User: The target is an OmpA-like domain-containing protein from Pseudomonadota.

Target sequence: MTPTGRTRIDNTLAELKSSGIRLRSISIVGHTDPIGSLEFNQRLSVARANSVRDYLVAQGVPANIIQTEGRGPSELKVTEADCRAQGKAKNRTALIACYEPNRRVDIRAAGEQGG

Starting nanobody, numbered sequentially: QVQLQESGGGLVQAGGSLRLSCAASGNIFKNNIVGWYRQAPGKERELVASIDSRDGTAYADSVKGRFTISRDNAKNTVYLQMNSLKPEDTAVYYCAAGVYFASGGVVIYMTTPLYWGQGTQVTVSS

This is the structural model for those sequences.
Amino acid sequence: MTPTGRTRIDNTLAELKSSGIRLRSISIVGHTDPIGSLEFNQRLSVARANSVRDYLVAQGVPANIIQTEGRGPSELKVTEADCRAQGKAKNRTALIACYEPNRRVDIRAAGEQGG
Amino acid sequence: QVQLQESGGGLVQAGGSLRLSCAASGNIFKNNIVGWYRQAPGKERELVASIDSRDGTAYADSVKGRFTISRDNAKNTVYLQMNSLKPEDTAVYYCAAGVYFASGGVVIYMTTPLYWGQGTQVTVSS
């Protein structure tokens, strides 16, 4: 997890505390780009989601409200076709850079006031 | 941090239209998802419509086809266009904002509002 991602998670948790929101559920879904085998990407996406879960638990979020899942490269934000259309698929290094938005963790949270 | 101010409420006859505005004290669309909620007397506050930074919208079934949520990034303002109003639409309407953030390999989406406006009354007479 990048320093930027860690910082934003920390800031969001602080905003929730100051607003009096009690978290009730968190869904964490890991994603990959399409480079490499499906099996490797599946394992990587699960590991990404679990790393975020572990960080949240370390920050005091109860583990029993957190669900994690990996979806590998099945839900791309940027496809190879998108990269080629932008002239960003000339070599492997360019394509890896173009795929960056796919390498992510989606965190969906719900809570309630009254915390 | 974020301050929200509603305007545009009032009294209208059934079948009429109103446009509500929600002005924000900063760039509401960088880190937030914005929704309109309403609360009729004696009832729970309910989500009416929401809009995120990618123009993804959602509507309550009771208002689909009649209400339209939109935004103006330059003015940091979200609108609710309310058409074909019914007496059942009578309520205090609140603008509210939750978290939406996408950067650094993390996407955070929190629909529970952190920030609320003061509300604006909409009254629909028969």

Advisor: Every structure and effect described here comes from a computed prediction of the interface, not a measurement.

User: Is the nanobody mutation Thr112Ile enhancing, neutral or detrimental for affinity?

Advisor: Strongly detrimental, as predicted. In CDR3, Thr112 rests against target Gly111 and hydrogen-bonds to its backbone. Isoleucine has no hydroxyl, which may explain why the mutant has no reliable pose.

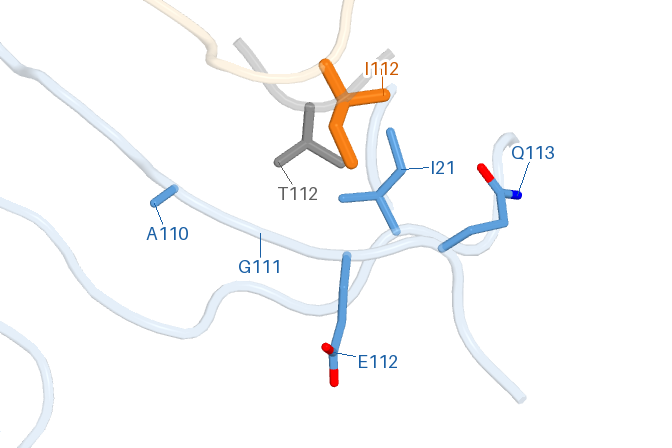
Thr112Ile (old side chain gray, new orange) is shown with target Ile21 and Ala110 through Gln113 (blue). Only one of the repeated predictions is pictured each time, with dashes for its possible hydrogen bonds; the discussion ignores those that don't recur across predictions.

User: Is binding preserved, improved or reduced following Val107Arg?

Advisor: Predicted binding is reduced. Arginine keeps valine's backbone hydrogen bonds to target Val105 and Ile107 and its contact with Asp106. However, it brings positive charge close to target Lys77 and Arg104, probably causing repulsion.

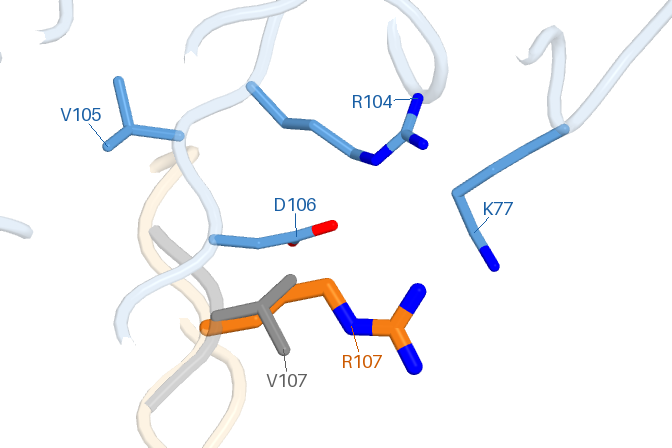
Val107Arg is shown with target Lys77, Arg104, Val105 and Asp106.

User: True or false: with Gly105Ile, Ile108Met and Leu114Glu, the nanobody binds less well than the running best.

Advisor: True, it is expected to bind far less well. Originally, Gly105 pairs with target Val105's backbone, Ile108 touches target Arg8, Ile9 and Thr12, and Leu114 touches target Glu15, Leu16 and Ser19. The mutant cannot be placed confidently, and no single mutation can be blamed.

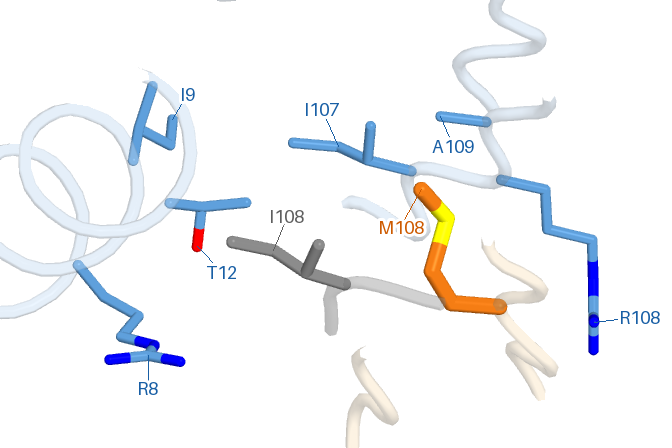
Ile108Met is overlaid on the earlier pose near target Arg8, Ile9 and Thr12.

User: Is Thr111Arg a gain, a loss or neutral for binding?

Advisor: A predicted gain, making this the running best. Both residues only graze target Ala109. Elsewhere, binder Val106 gains contact with target Ile107, and binder Arg54 no longer sits near the like-charged target Lys77, while binder Val99 and Met110 lose target Thr12 and Leu23, respectively. The benefit may be indirect, since local contacts do not explain it.

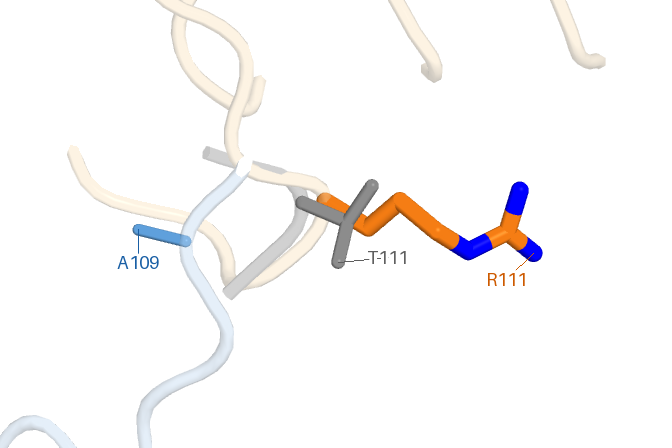
Thr111Arg is shown with target Ala109.

User: Up, down or flat: how does Ile108Val affect binding?

Advisor: Sharply down in the prediction, with no dependable pose. Ile108 lies against the target helix at Arg8, Ile9 and Thr12. Valine is one carbon smaller and may fill that space poorly.

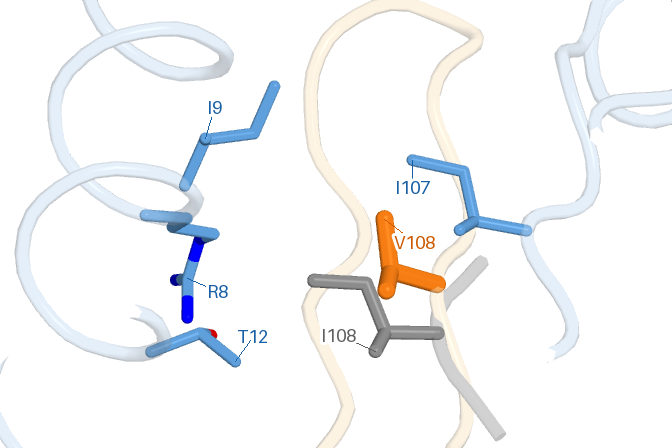
Ile108Val is shown with target Arg8, Ile9, Thr12 and Ile107.

User: I only have budget for improvements. Does Phe29Leu with Phe101Ile and Val106Ile qualify?

Advisor: It doesn't; computed binding falls steeply. Phe29 in CDR1 has no steady contact, Phe101 leans on target Arg8, and Val106 touches target Met1, Gly5, Ile9 and Ile107. The mutant's placement is uncertain, and this trial cannot separate the three effects.

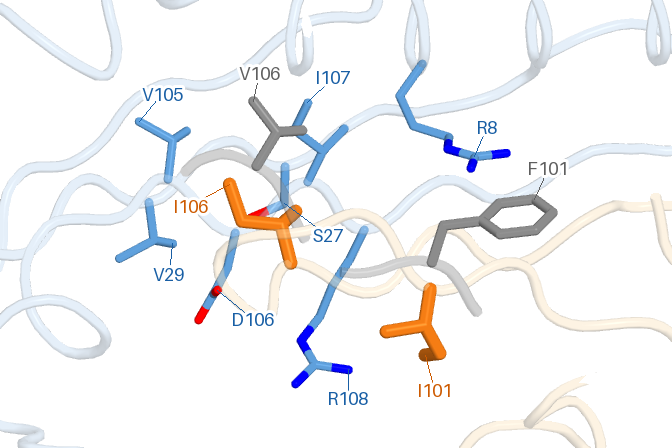
Val106Ile and Phe101Ile are overlaid on the earlier pose with target Arg8 and Val105 through Arg108.

User: How would you classify Phe101Thr: enhancing, neutral or detrimental?

Advisor: Highly detrimental to predicted affinity, leaving no trustworthy pose. Phenylalanine offers target Arg8 a broad aromatic surface, which small, polar threonine probably cannot replace.

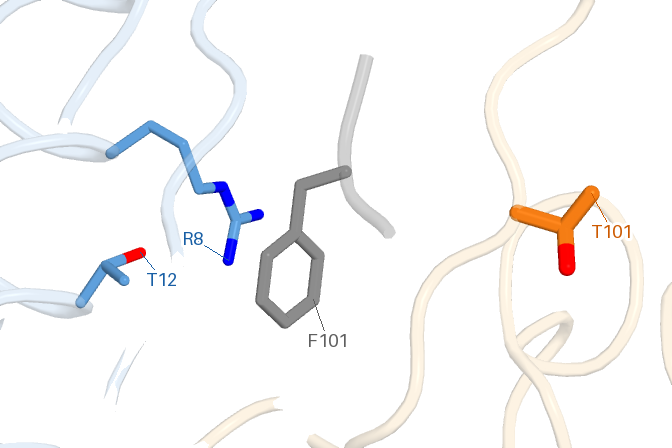
Phe101Thr is overlaid on the earlier pose near target Arg8 and Thr12.

User: Does Thr112Gln preserve, improve or reduce binding?

Advisor: It greatly reduces modelled binding, and no clear pose emerges. In the running best, Thr112 touches target Ile21 and Gly111 and hydrogen-bonds to the latter's backbone. Since glutamine and isoleucine both fare badly, the site seems to need short reach as well as polarity.

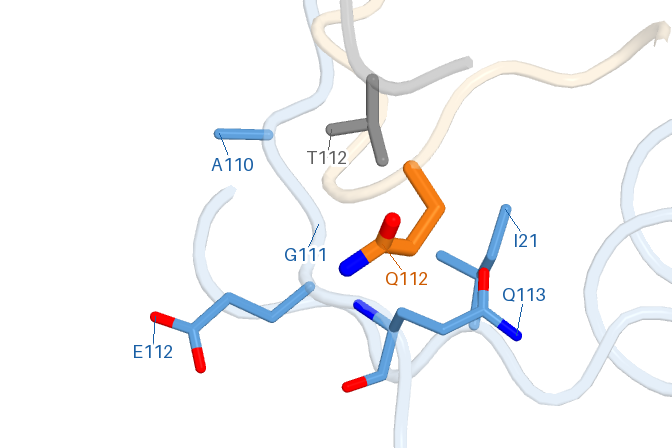
Thr112Gln is overlaid on the earlier pose near target Ile21 and Gly111.

User: True or false: Phe101Ile alone weakens binding relative to the running best.

Advisor: True, predicted binding is much weaker. The ring that meets target Arg8 is gone, and the pose becomes unreliable. Together with the threonine result, this suggests that aromatic shape matters beyond hydrophobicity.

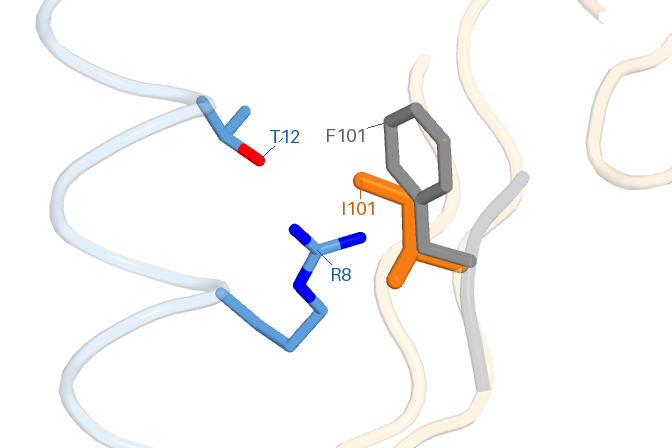
Phe101Ile is shown with target Arg8 and Thr12.

User: Label Tyr115Asp as gain, loss or neutral.

Advisor: A large predicted loss, without a credible pose. Tyr115 lies against target Glu15 and hydrogen-bonds to it. Aspartate is shorter, and its negative charge probably repels that glutamate.

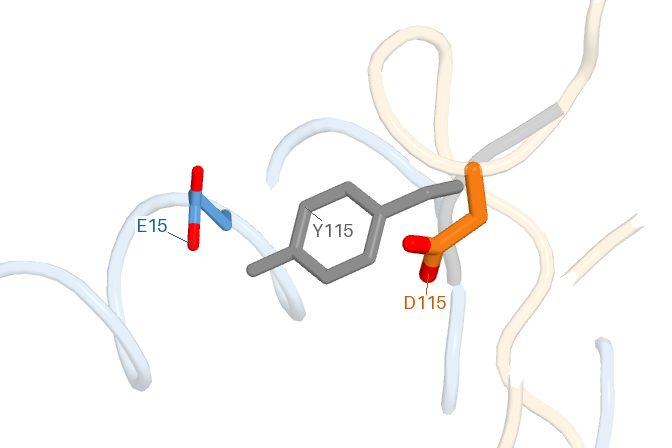
Tyr115Asp is overlaid on the earlier pose near target Glu15.

User: Does binding go up, down or stay flat with Gly104Asp, Val106Ala and Arg111Tyr?

Advisor: It is expected to go far down. Beforehand, Gly104's backbone hydrogen-bonds to target Thr2, Val106 touches target Met1, Gly5, Ile9 and Ile107, and Arg111 brushes target Ala109. Lost flexibility or packing could contribute, but the mutant has no settled pose and the causes are entangled.

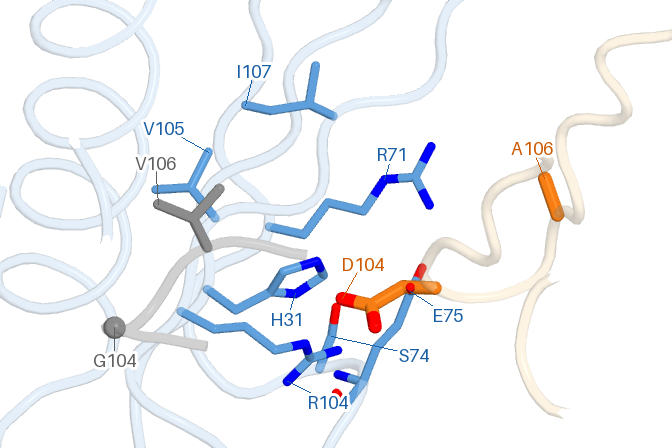
Val106Ala and Gly104Asp are overlaid on the earlier pose with target residues including Arg104, Val105 and Ile107.

User: Does Val106Leu earn a place on my budget?

Advisor: No, computed binding drops heavily, with no reliable placement. Val106 sits between the target's helix, at Gly5 and Ile9, and its strand, at Ile107. Leucine branches farther from the backbone and may fit poorly there.

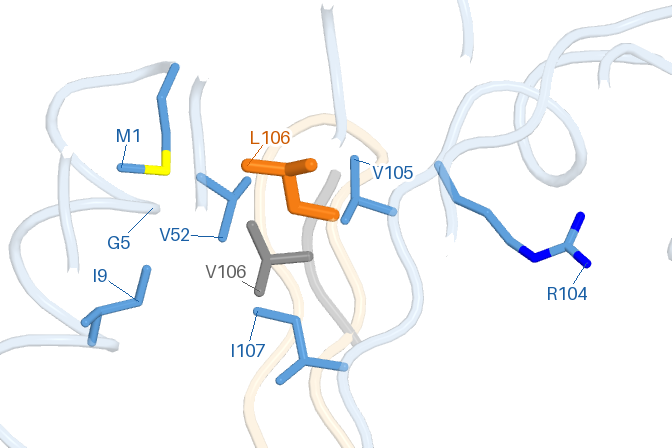
Val106Leu is shown with target Met1, Gly5, Ile9 and Ile107.

User: Is combining Val106Leu, Val107Phe and Tyr109Arg enhancing, neutral or detrimental?

Advisor: Severely detrimental in the prediction. Binder Val107 and Tyr109 pair with the target strand's backbone at Val105, Ile107 and Ala109, and the tyrosine lies against target Asp106 and Arg108. No convincing pose remains, but Val106Leu alone does that too, so the other mutations cannot be judged.

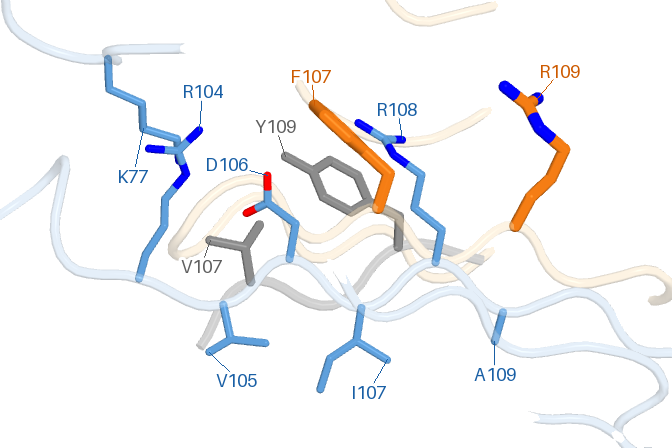
Val107Phe and Tyr109Arg are overlaid on the earlier pose near target Lys77 and Arg104 through Ala109.

User: Is binding preserved, improved or reduced with Gly104Pro, Val106Ile and Leu114Ala?

Advisor: Modelled binding is greatly reduced, and the pose is uncertain. Proline constrains a backbone that bonds to target Thr2, isoleucine adds bulk near target Gly5, and alanine shortens a side chain touching target Glu15, Leu16 and Ile21. Their individual effects are unresolved.

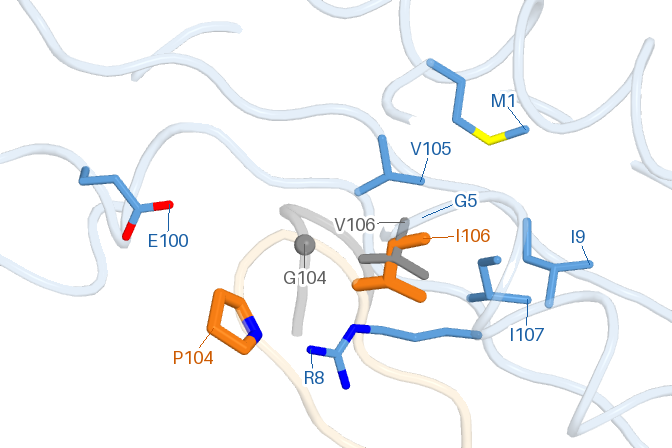
Val106Ile and Gly104Pro are shown with target Met1, Gly5, Ile9 and Ile107.

User: True or false: the Gly105Ser mutant binds less well than the running best.

Advisor: True, by a wide predicted margin, with no firm pose. Gly105 makes a backbone hydrogen bond with target Val105. Serine could too in principle, so the position may require glycine's small size or unusual backbone angles.

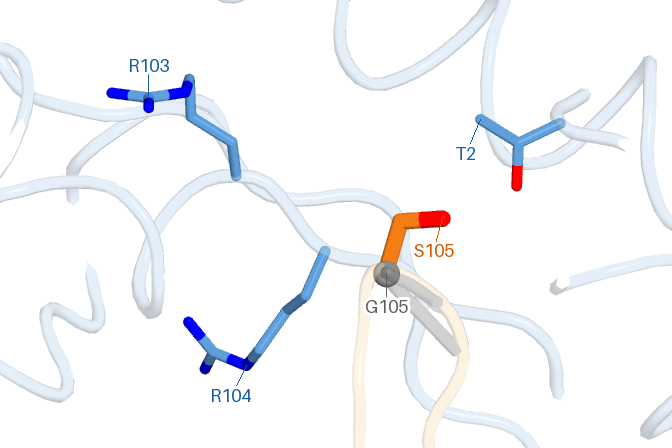
Gly105Ser is shown with target Thr2, Arg103 and Arg104.

User: Gain, loss or neutral: Val99Ile, Val106Ile and Val107Thr together?

Advisor: A predicted gain, and all three join Thr111Arg in the running best. Ile99 reaches target Leu16, whereas valine has no steady contact. Thr107 keeps valine's backbone pairing and packing while adding a hydrogen bond to target Asp106, a good partner for a hydroxyl. Ile106 trades valine's packing for glancing contacts with target Gly5, Val105 and Ile107.

Binder Met110 and Leu114 gain target Ala110 and Ser19, respectively, while binder Gly104 and Thr112 lose target Thr2 and Ile21. The new contacts plausibly help, but no mutation can be credited alone.

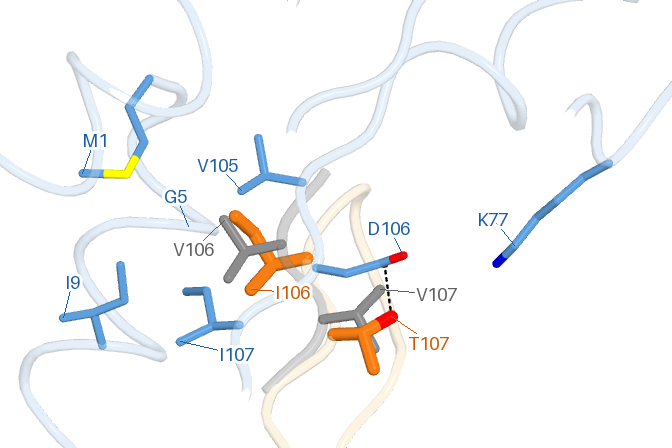
Val107Thr and Val106Ile are shown with target Gly5, Val105, Asp106 and Ile107.

User: Up, down or flat for Asn31Leu?

Advisor: Predicted binding goes far down. Asn31 in CDR1 only skims target Arg8, leucine makes no steady contact, and binder Met110 loses target Ala110. These small changes do not explain so large a drop.

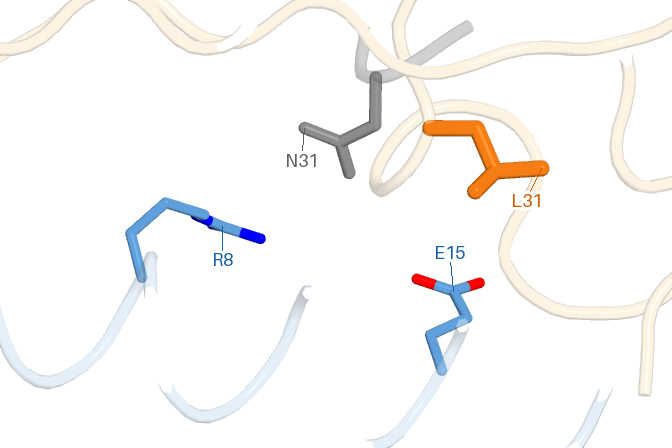
Asn31Leu is shown with target Arg8 and Glu15.

User: Which design is best overall, and what does this target want?

Advisor: The best carries Val99Ile, Val106Ile, Val107Thr and Thr111Arg. It is predicted to bind far better than the start, with moderate confidence in its interface.

Its sequence: QVQLQESGGGLVQAGGSLRLSCAASGNIFKNNIVGWYRQAPGKERELVASIDSRDGTAYADSVKGRFTISRDNAKNTVYLQMNSLKPEDTAVYYCAAGIYFASGGITIYMRTPLYWGQGTQVTVSS

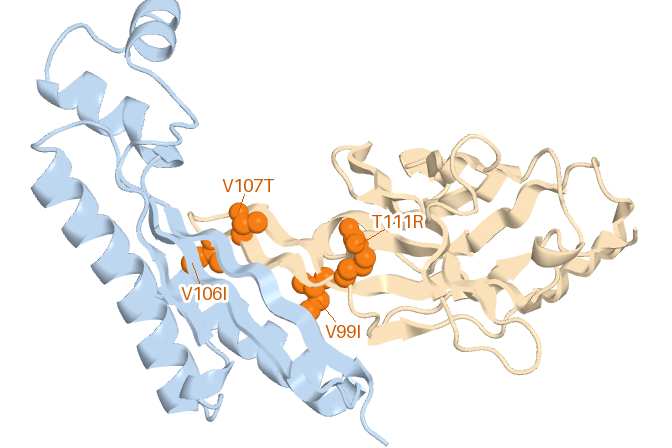
The final complex shows the target in pale blue and the binder in pale orange, with changed side chains as orange spheres.

The predictions favor a CDR3 that pairs with the target strand through the backbones of binder Gly105, Thr107 and Tyr109. Against the target helix, they favor aromatic Phe101, hydrophobic Ile99, Ile108, Met110 and Leu114, and Tyr115 bonding to target Glu15. Short hydroxyl-bearing side chains appear to suit binder positions 107 and 112. Position 106 accommodates valine or, alongside Ile99 and Thr107, isoleucine, and arginine is favored at 111 for unclear reasons.

On the binder, the predictions disfavor arginine at 107, aspartate at 115, leucine at 31 or 106, shortening Ile108, removing the ring at 101, and enlarging Gly105 or Thr112.